Target, a KTSC domain-containing protein from unclassified Acidobacteriota: MTAATPAHVEYVGFRATVTRREYTLRVRQGVDAEDFTLVIPNEAFLAHRARYQDAPEICYLKLQRELAASPGTRPARLLSVTDQDLEEYRVAHAPKSPGRAKTPPSQAPPAR

Starting design, an 85-residue minibinder: QEEVKRFLRRIIRYFRRHGRDSEYAYEFSDMLEEALREKEFLRFFAEYYDELRKLVLRSRETGDFDGLDEVFDLYWKWRFRRRRR

The two are predicted to dock like this:
């Protein structure tokens, strides 16, 4: 697989287990299709480091970074979403607060 | 659509009134309030309103995220289909 040919990424679905959530994304390039599983531990959701509604996008962005980082090599088919990945998502998608506080997502407690 | 917004606001208000002792209720209402601000989510919800309303109500009845998980799973399937790369 080369980085010169654009890849089309589809969201297939998720599977919840007692320890983690597994998100399956499909990468198509030409006639080839390959499935990748991205894993978020349940602890990340319970500790409010990630929200369930964001998880497919978090996984999608992680997969895209992996594909871009190694244009001549194949990324692993099972990828772990790290705390750094979650923090980067949260920072990039935090609500804008132009001098007036509003209730943030549950991962950021109110200032008081 | 305004009908979707009214429904979701009623659900958010319900959980905020009954969630004073429940972290689940706060999480659920925050997820829905943020979704209210997303135009694409509202379009999706309006298109499949009858089915999605039942899933949201099931989460309310059961006190877990399973119904809402399914709503957002369907949303992302719908959203990724439209993104096309």
């Amino acid at each position: 697989m080369t980085a010169a040919t654009p890849a089309h990424v589809e969201y297939v679905g998720f599977r919840a287990t007692v320890t983690r959530r597994e998100y399956t994304l499909r990468v198509r390039q030409g006639v080839d299709a390959e499935d990748f599983t991205l894993v978020i531990p349940n602890e990340a959701f319970l500790a409010h480091r990630a929200r369930y509604q964001d998880a497919p996008e978090i996984c999608y962005l992680k997969l895209q970074r992996e594909l871009a980082a190694s244009p001549g090599t194949r990324p692993a088919r099972l990828l772990s979403v790290t705390d750094q990945d979650l923090e980067e998502y949260r920072v990039a998608h935090a609500p804008k607060s132009p001098g007036r506080a509003k209730t943030p997502p549950s991962q950021a407690p109110p200032a008081r | 659509q305004e009908e979707v917004k009214r429904f979701l606001r009623r659900i958010i208000r319900y959980f905020r009134r009954h969630g004073r002792d429940s972290e689940y209720a706060y999480e659920f209402s925050d997820m829905l309030e943020e979704a209210l601000r997303e135009k694409e989510f509202l379009r999706f919800f309006a298109e499949y309103y009858d089915e999605l309303r039942k899933l949201v109500l099931r989460s309310r009845e059961t006190g877990d995220f399973d119904g809402l998980d399914e709503v957002f799973d369907l949303y992302w399937k719908w959203r990724f289909r439209r993104r096309r790369r």

The site has two neighboring parts. On the target's strands, Y11, F14 and R21 meet the binder's helix 4. Beside them, a mostly helical stretch of the target presents R51, Y52, Q53, P56 and Y60 to binder helices 2 and 4. The surface thus mixes aromatic rings, polar groups and positive charges.

Every structure here is computed, and every gain, loss or lack of change is an estimate rather than a measurement. Each trial makes substitutions in the parent, the best design up to that point, and is compared with it.

## Trial 1: F72Y

Binder F72, on helix 4, rests against target Q53. What happens when F72Y adds a hydroxyl to its ring?

The variant ranks about the same, and the parent stays. The binder shifts on the target, but Y72 still lies against Q53. The ring probably supplies the contact in both cases, with little added by the hydroxyl.

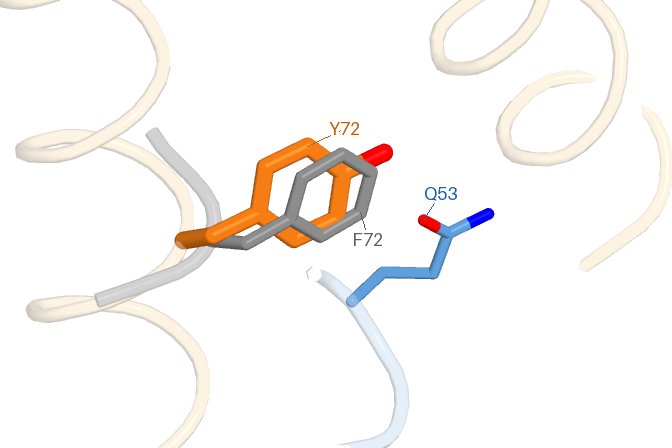
F72Y beside target Q53, with the old side chain in gray, the new one in orange and the target in blue. In every panel, a dashed line is a polar contact in that particular model; only those that persist from model to model count as bonds in the text.

## Trial 2: F72K and W76Y

One turn along from F72, binder W76 touches target Y11, P56 and E57 and hydrogen-bonds to the backbone of Q53. What comes of pairing a new charge, F72K, with a smaller ring, W76Y?

Predicted binding is weaker, and the pair is dropped. The variant cannot be placed reliably on the target, so its contacts are unknown. Lost aromatic packing is a plausible cause, but this trial cannot separate the substitutions.

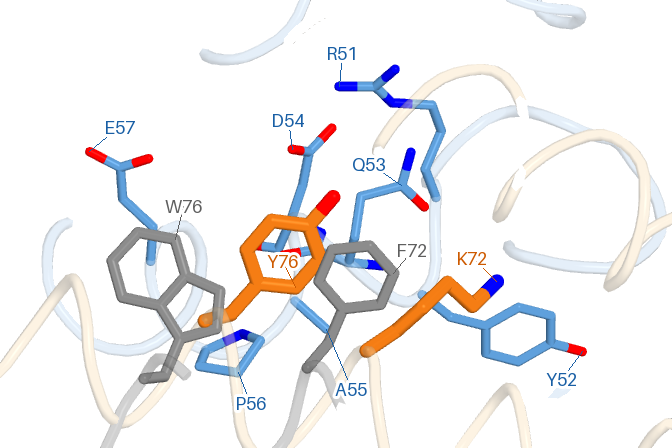
F72K and W76Y laid onto the parent's pose, with target residues R51 through E57.

## Trial 3: D69E and D73N

On binder helix 4, D69 touches target F14 and forms a salt bridge with R21, while D73 touches target Y11 and F14 and hydrogen-bonds to Y11. What if D69E lengthens one acid and D73N turns the other into an amide?

The modelled interaction gets much stronger, and both substitutions are carried forward. In a shifted pose, E69 trades the salt bridge for a hydrogen bond to the backbone of target A16. N73 keeps the old contacts, adds target G13 and bonds to the backbone of F14. Elsewhere, binder Y24 reaches target A16 and T17 and binder E27 pairs with R21, although some contacts with target R51 and Q53 are lost.

Longer reach and an amide that can donate hydrogen bonds may suit the strand's exposed backbone, but neither substitution can be credited alone.

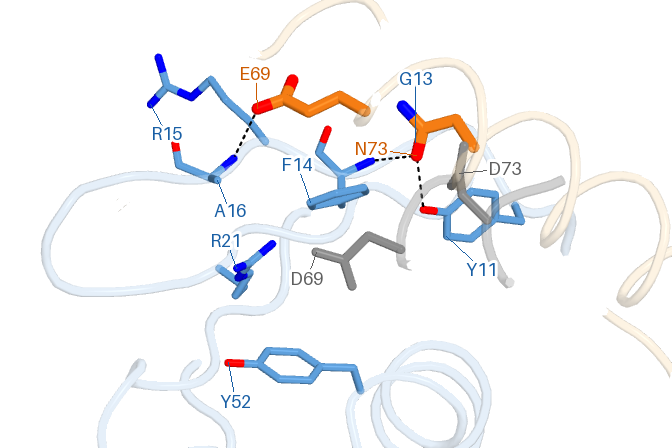
D69E and D73N with nearby target residues, including Y11, G13, F14, A16 and R21.

## Trial 4: K77L

Binder K77, on helix 4, lies against target Y11 and V12. How does K77L, a purely hydrophobic replacement, fare beside these neighbors?

It ranks far worse and is discarded. No dependable pose emerges, so contacts cannot explain the result. The position may need length or a charged tip, and leucine offers neither.

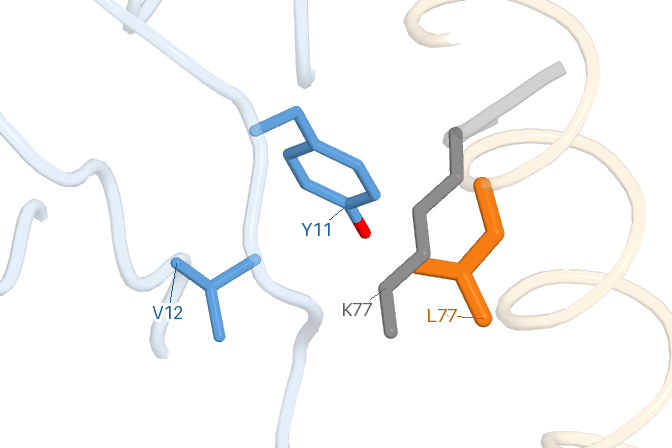
K77L beside target Y11 and V12.

## Trial 5: F72N

In the current parent, binder F72 only grazes target F14 and Q53. What does the small, polar side chain of F72N do here?

It is computed to be highly unfavorable, and F72 stays. The binder's placement again becomes uncertain. Since tyrosine is tolerated in the starting design, a large ring may fill space or support the binder's own helices in ways its light target contacts do not reveal.

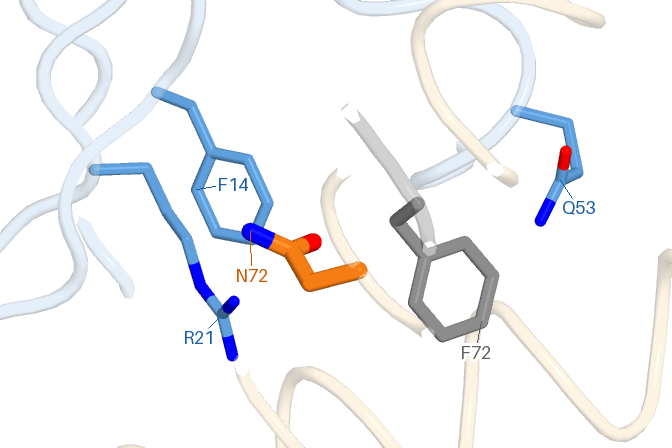
F72N laid onto the parent's pose, near target F14, R21 and Q53.

## Trial 6: E38T and K77I

E38, in a binder loop, forms a salt bridge with target R51 and touches Q53, while binder K77 meets target Y11 and V12. What follows when E38T and K77I remove both charges?

Predicted binding is much weaker, so neither is kept. T38 hydrogen-bonds to Q53 but has no salt bridge, and I77 retains only Y11. Either loss could matter, though the earlier leucine result suggests that a branched hydrophobic residue at 77 contributes.

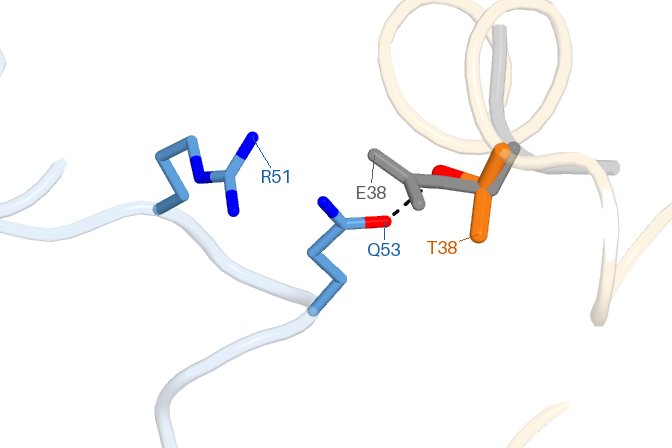
E38T beside target R51 and Q53.

## Trial 7: E34M

Binder E34, on helix 2, sits against target R51, Y52 and Q53, hydrogen-bonding to the backbone of the last two. What is the effect of E34M, which has similar reach and a nonpolar end?

It is expected to hurt greatly, and the parent stands. M34 merely brushes R51 and Q53, and binder Y24 loses target T17. The carboxylate probably anchors this region by accepting backbone hydrogen bonds, which methionine does poorly.

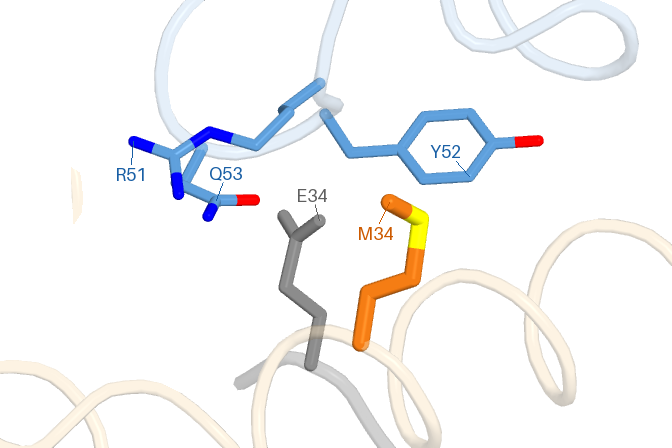
E34M with target R51, Y52 and Q53.

## Trial 8: K77R

Binder K77 still rests on target Y11 and V12. What changes when K77R keeps the positive charge but spreads it over a guanidinium group?

The design ranks better and becomes the parent. R77 stays against Y11 and hydrogen-bonds to the backbone of V12. Arginine's longer reach and additional donors likely allow this bond, which leucine and isoleucine side chains cannot make.

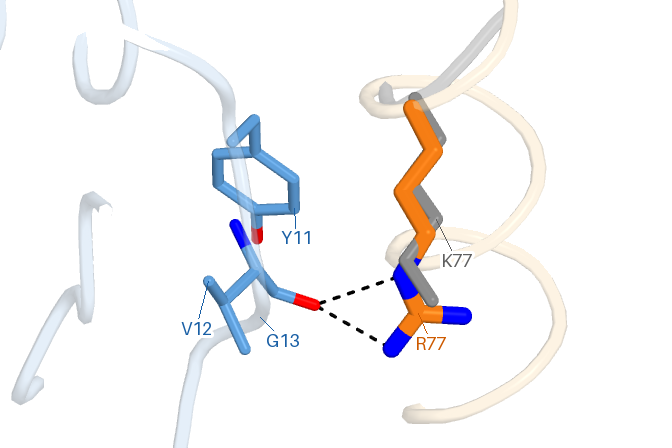
K77R with target Y11, V12 and G13.

## Trial 9: E69Q

Binder E69 touches target F14 and bonds to the backbone of A16. Does it matter if E69Q keeps the shape and removes the charge?

Predicted binding is essentially unchanged, and E69 is retained. Q69 still touches F14 and now bonds to that residue's backbone instead. A polar group that reaches the strand seems more important here than a negative charge.

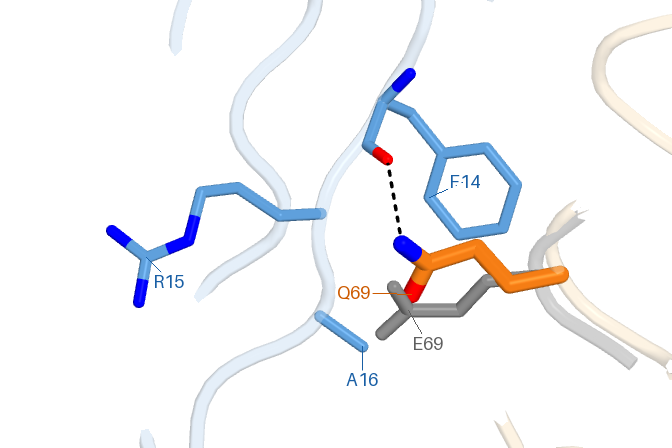
E69Q with target F14, R15 and A16.

## Trial 10: E34Q

Binder E34 lies beside target R51 and bonds to the backbone of Y52 and Q53. How does the same acid-to-amide exchange, E34Q, play out there?

The modelled interaction gets weaker, so E34 stays. Q34 keeps the bond to Y52 and touches Q53, but loses the Q53 bond and the R51 contact. The salt bridge from binder E27 to target R21 also goes. An amide has one accepting oxygen where a carboxylate has two, which may explain why it only partly replaces glutamate.

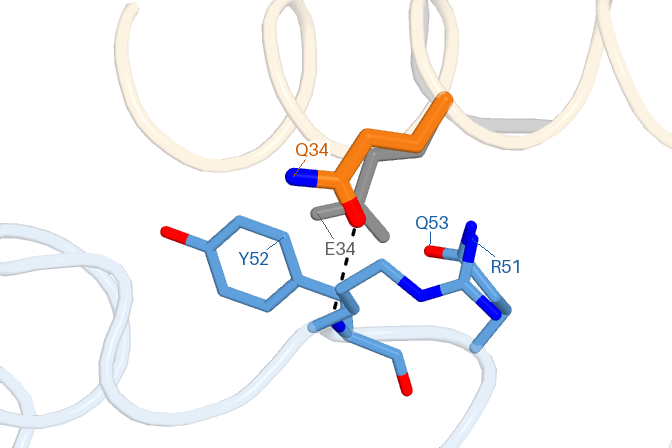
E34Q with target R51, Y52 and Q53.

## Trial 11: Y24N and E34S

On binder helix 2, Y24 covers target A16 and T17, while E34 engages target R51 through Q53. What happens when Y24N and E34S put short polar residues at both places?

The pair is computed to be strongly unfavorable and is set aside. N24 only skims target R21, S34 makes no lasting contact, and binder E38 loses its salt bridge with R51. Both side chains appear too short for their former partners, though their shares of the loss are unknown.

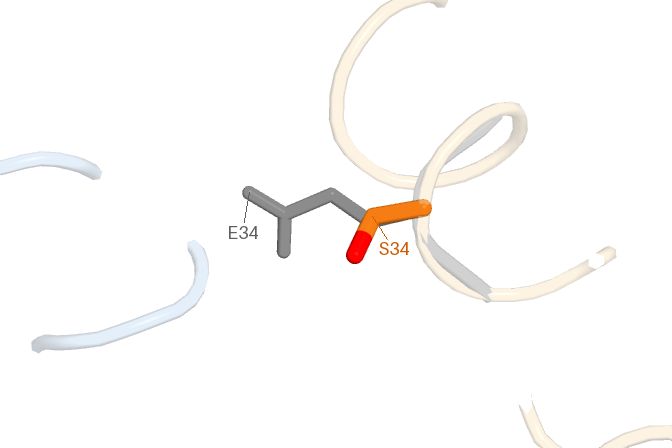
E34S, with the parent laid onto the new pose and no target residue close enough to draw.

## Trial 12: M31Y

Binder M31, on helix 2, contacts target F14 and Y52. How does M31Y fare in bringing another ring to these aromatics?

It ranks much worse and is not kept. Y31 touches Y52 but not F14. Binder F72 gains contact with F14, but binder Y24, E27 and E34 lose target T17, N42 and R51, respectively. The rigid ring may be too bulky, disturbing how helix 2 sits.

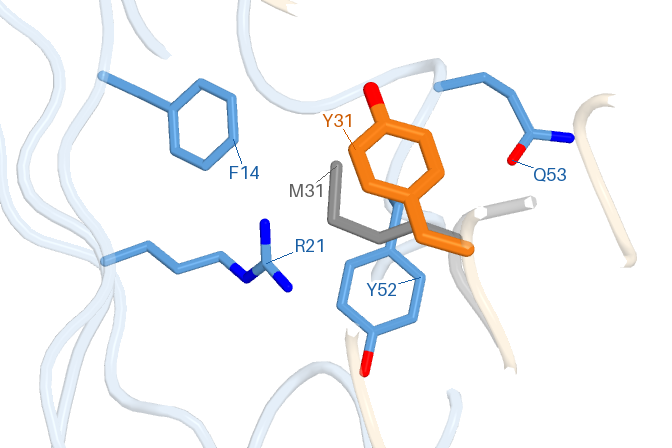
M31Y among target F14, R21, Y52 and Q53.

## Trial 13: Y24F

Binder Y24 lies on target A16 and T17. What is the effect of Y24F, which removes its hydroxyl?

Predicted binding is far weaker, and tyrosine stays. F24 leaves both partners and makes only glancing contact with target R21, while binder E69 loses its bond to A16. The hydroxyl may hold the ring against the target's loop, although the parent shows no steady hydrogen bond from it to confirm this.

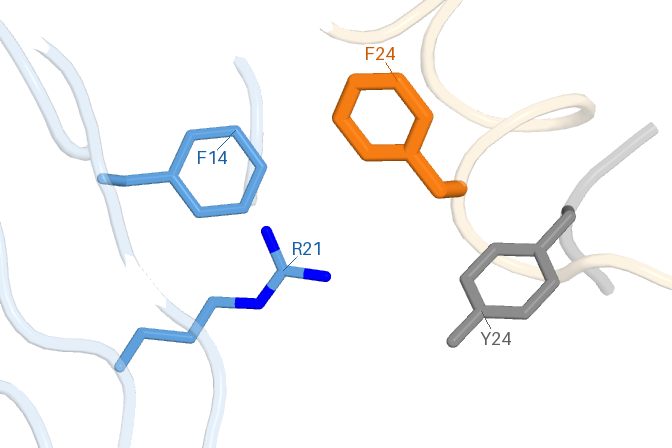
Y24F near target F14 and R21, with the parent laid onto the new pose.

## Trial 14: M31E

Binder M31 still touches target F14 and Y52. What happens when M31E places a negative charge there?

The modelled interaction becomes far stronger, and this variant is the new parent. E31 keeps contact with Y52 and forms a salt bridge with target R21. Binder E27, E69 and F72 gain contacts with target Y52, R15 and F14, respectively. E27 gives up its bond to target N42, and binder N73 no longer packs against target Y11.

Glutamate probably fits because it is slender and flexible like methionine, unlike tyrosine, while also complementing the nearby arginine.

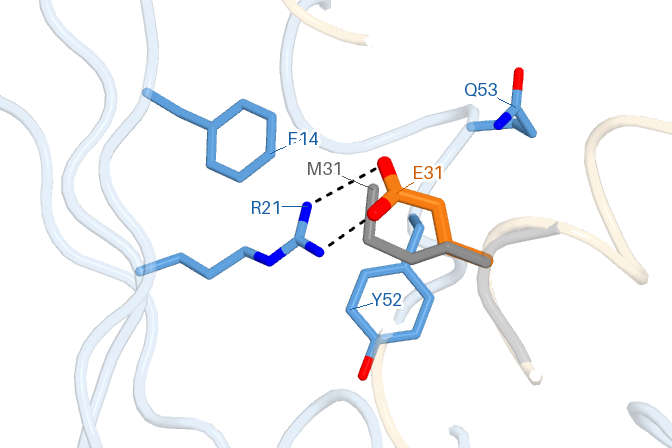
M31E among target F14, R21, Y52 and Q53, with the parent laid onto the new pose.

## Trial 15: Y26K and D66R

Neither Y26 on binder helix 2 nor D66 on helix 4 makes consistent contact with the target. What does the added positive charge of Y26K and D66R do?

The computed effect is roughly neutral, and the parent remains. K26 just grazes target L46, and R66 finds no stable partner. Both probably lie too far outside the interface to matter much.

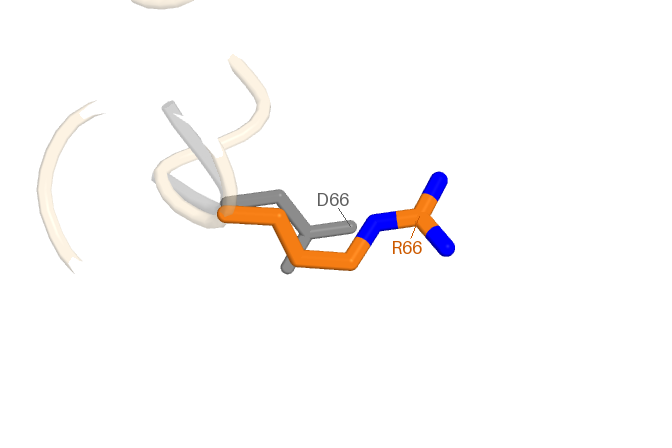
D66R, with no target residue near enough to draw.

## Trial 16: W76Y

Binder W76 now rests against target Y11, Q53 and P56. How does W76Y fare on its own?

It ranks about level with the parent, so W76 stays. Y76 keeps those partners, adds target F14 and hydrogen-bonds to Q53. Binder R79 gains a bond to the Q53 backbone, and binder F80 trades target P56 for E10. Either ring seems to serve, and extra contacts need not mean stronger predicted binding. This also points to F72K as the likelier problem in trial 2, although the parent there is different.

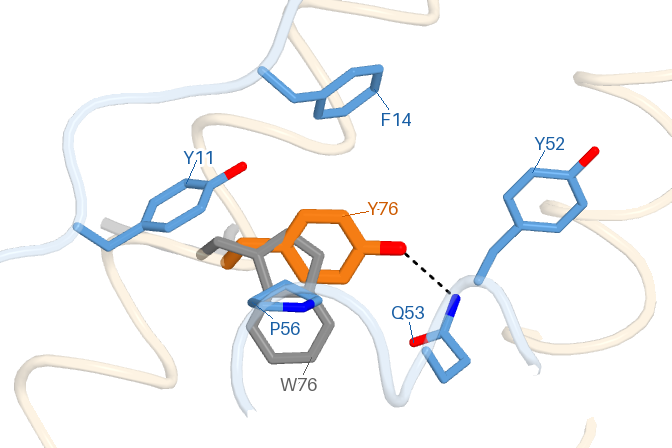
W76Y among target Y11, F14, Y52, Q53 and P56.

## The resulting design

The best design comes from trial 14. It carries M31E, D69E, D73N and K77R, ranks far better than the start and has a confidently predicted interface.

Its sequence: QEEVKRFLRRIIRYFRRHGRDSEYAYEFSDELEEALREKEFLRFFAEYYDELRKLVLRSRETGDFDGLEEVFNLYWRWRFRRRRR

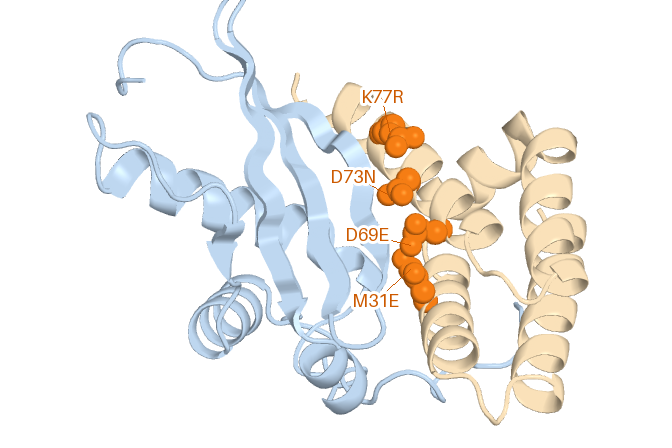
The whole final complex, with the target in pale blue, the binder in pale orange and the side chains that differ from the start as orange spheres.

## What the target wants

Along binder helix 4, the predictions favor polar side chains that reach the backbone of the target's strand: glutamate or glutamine at 69, asparagine at 73 (tested only together with D69E) and arginine at 77. They also favor aromatic rings nearby, with phenylalanine or tyrosine at 72 and tryptophan or tyrosine at 76. Binder F28, F80 and R84 contact the target too, but are untested.

Along helix 2 and the following loop, the predictions favor acids. Binder E27 and E31 pair with target R21, E38 pairs with target R51, and E34 bonds to the backbone of target Y52 and Q53. Binder position 24 favors tyrosine, which in the final model covers target A16 through V18 and hydrogen-bonds to the V18 backbone.

The changes expected to hurt are removing the hydroxyl at 24, putting a bulky ring at 31, replacing the carboxylate at 34, losing the ring at 72 and placing a branched hydrophobic residue at 77. Although this site is rich in aromatics, the predictions favor a binder that keeps its own rings against them and adds backbone hydrogen bonds and complementary charges around them.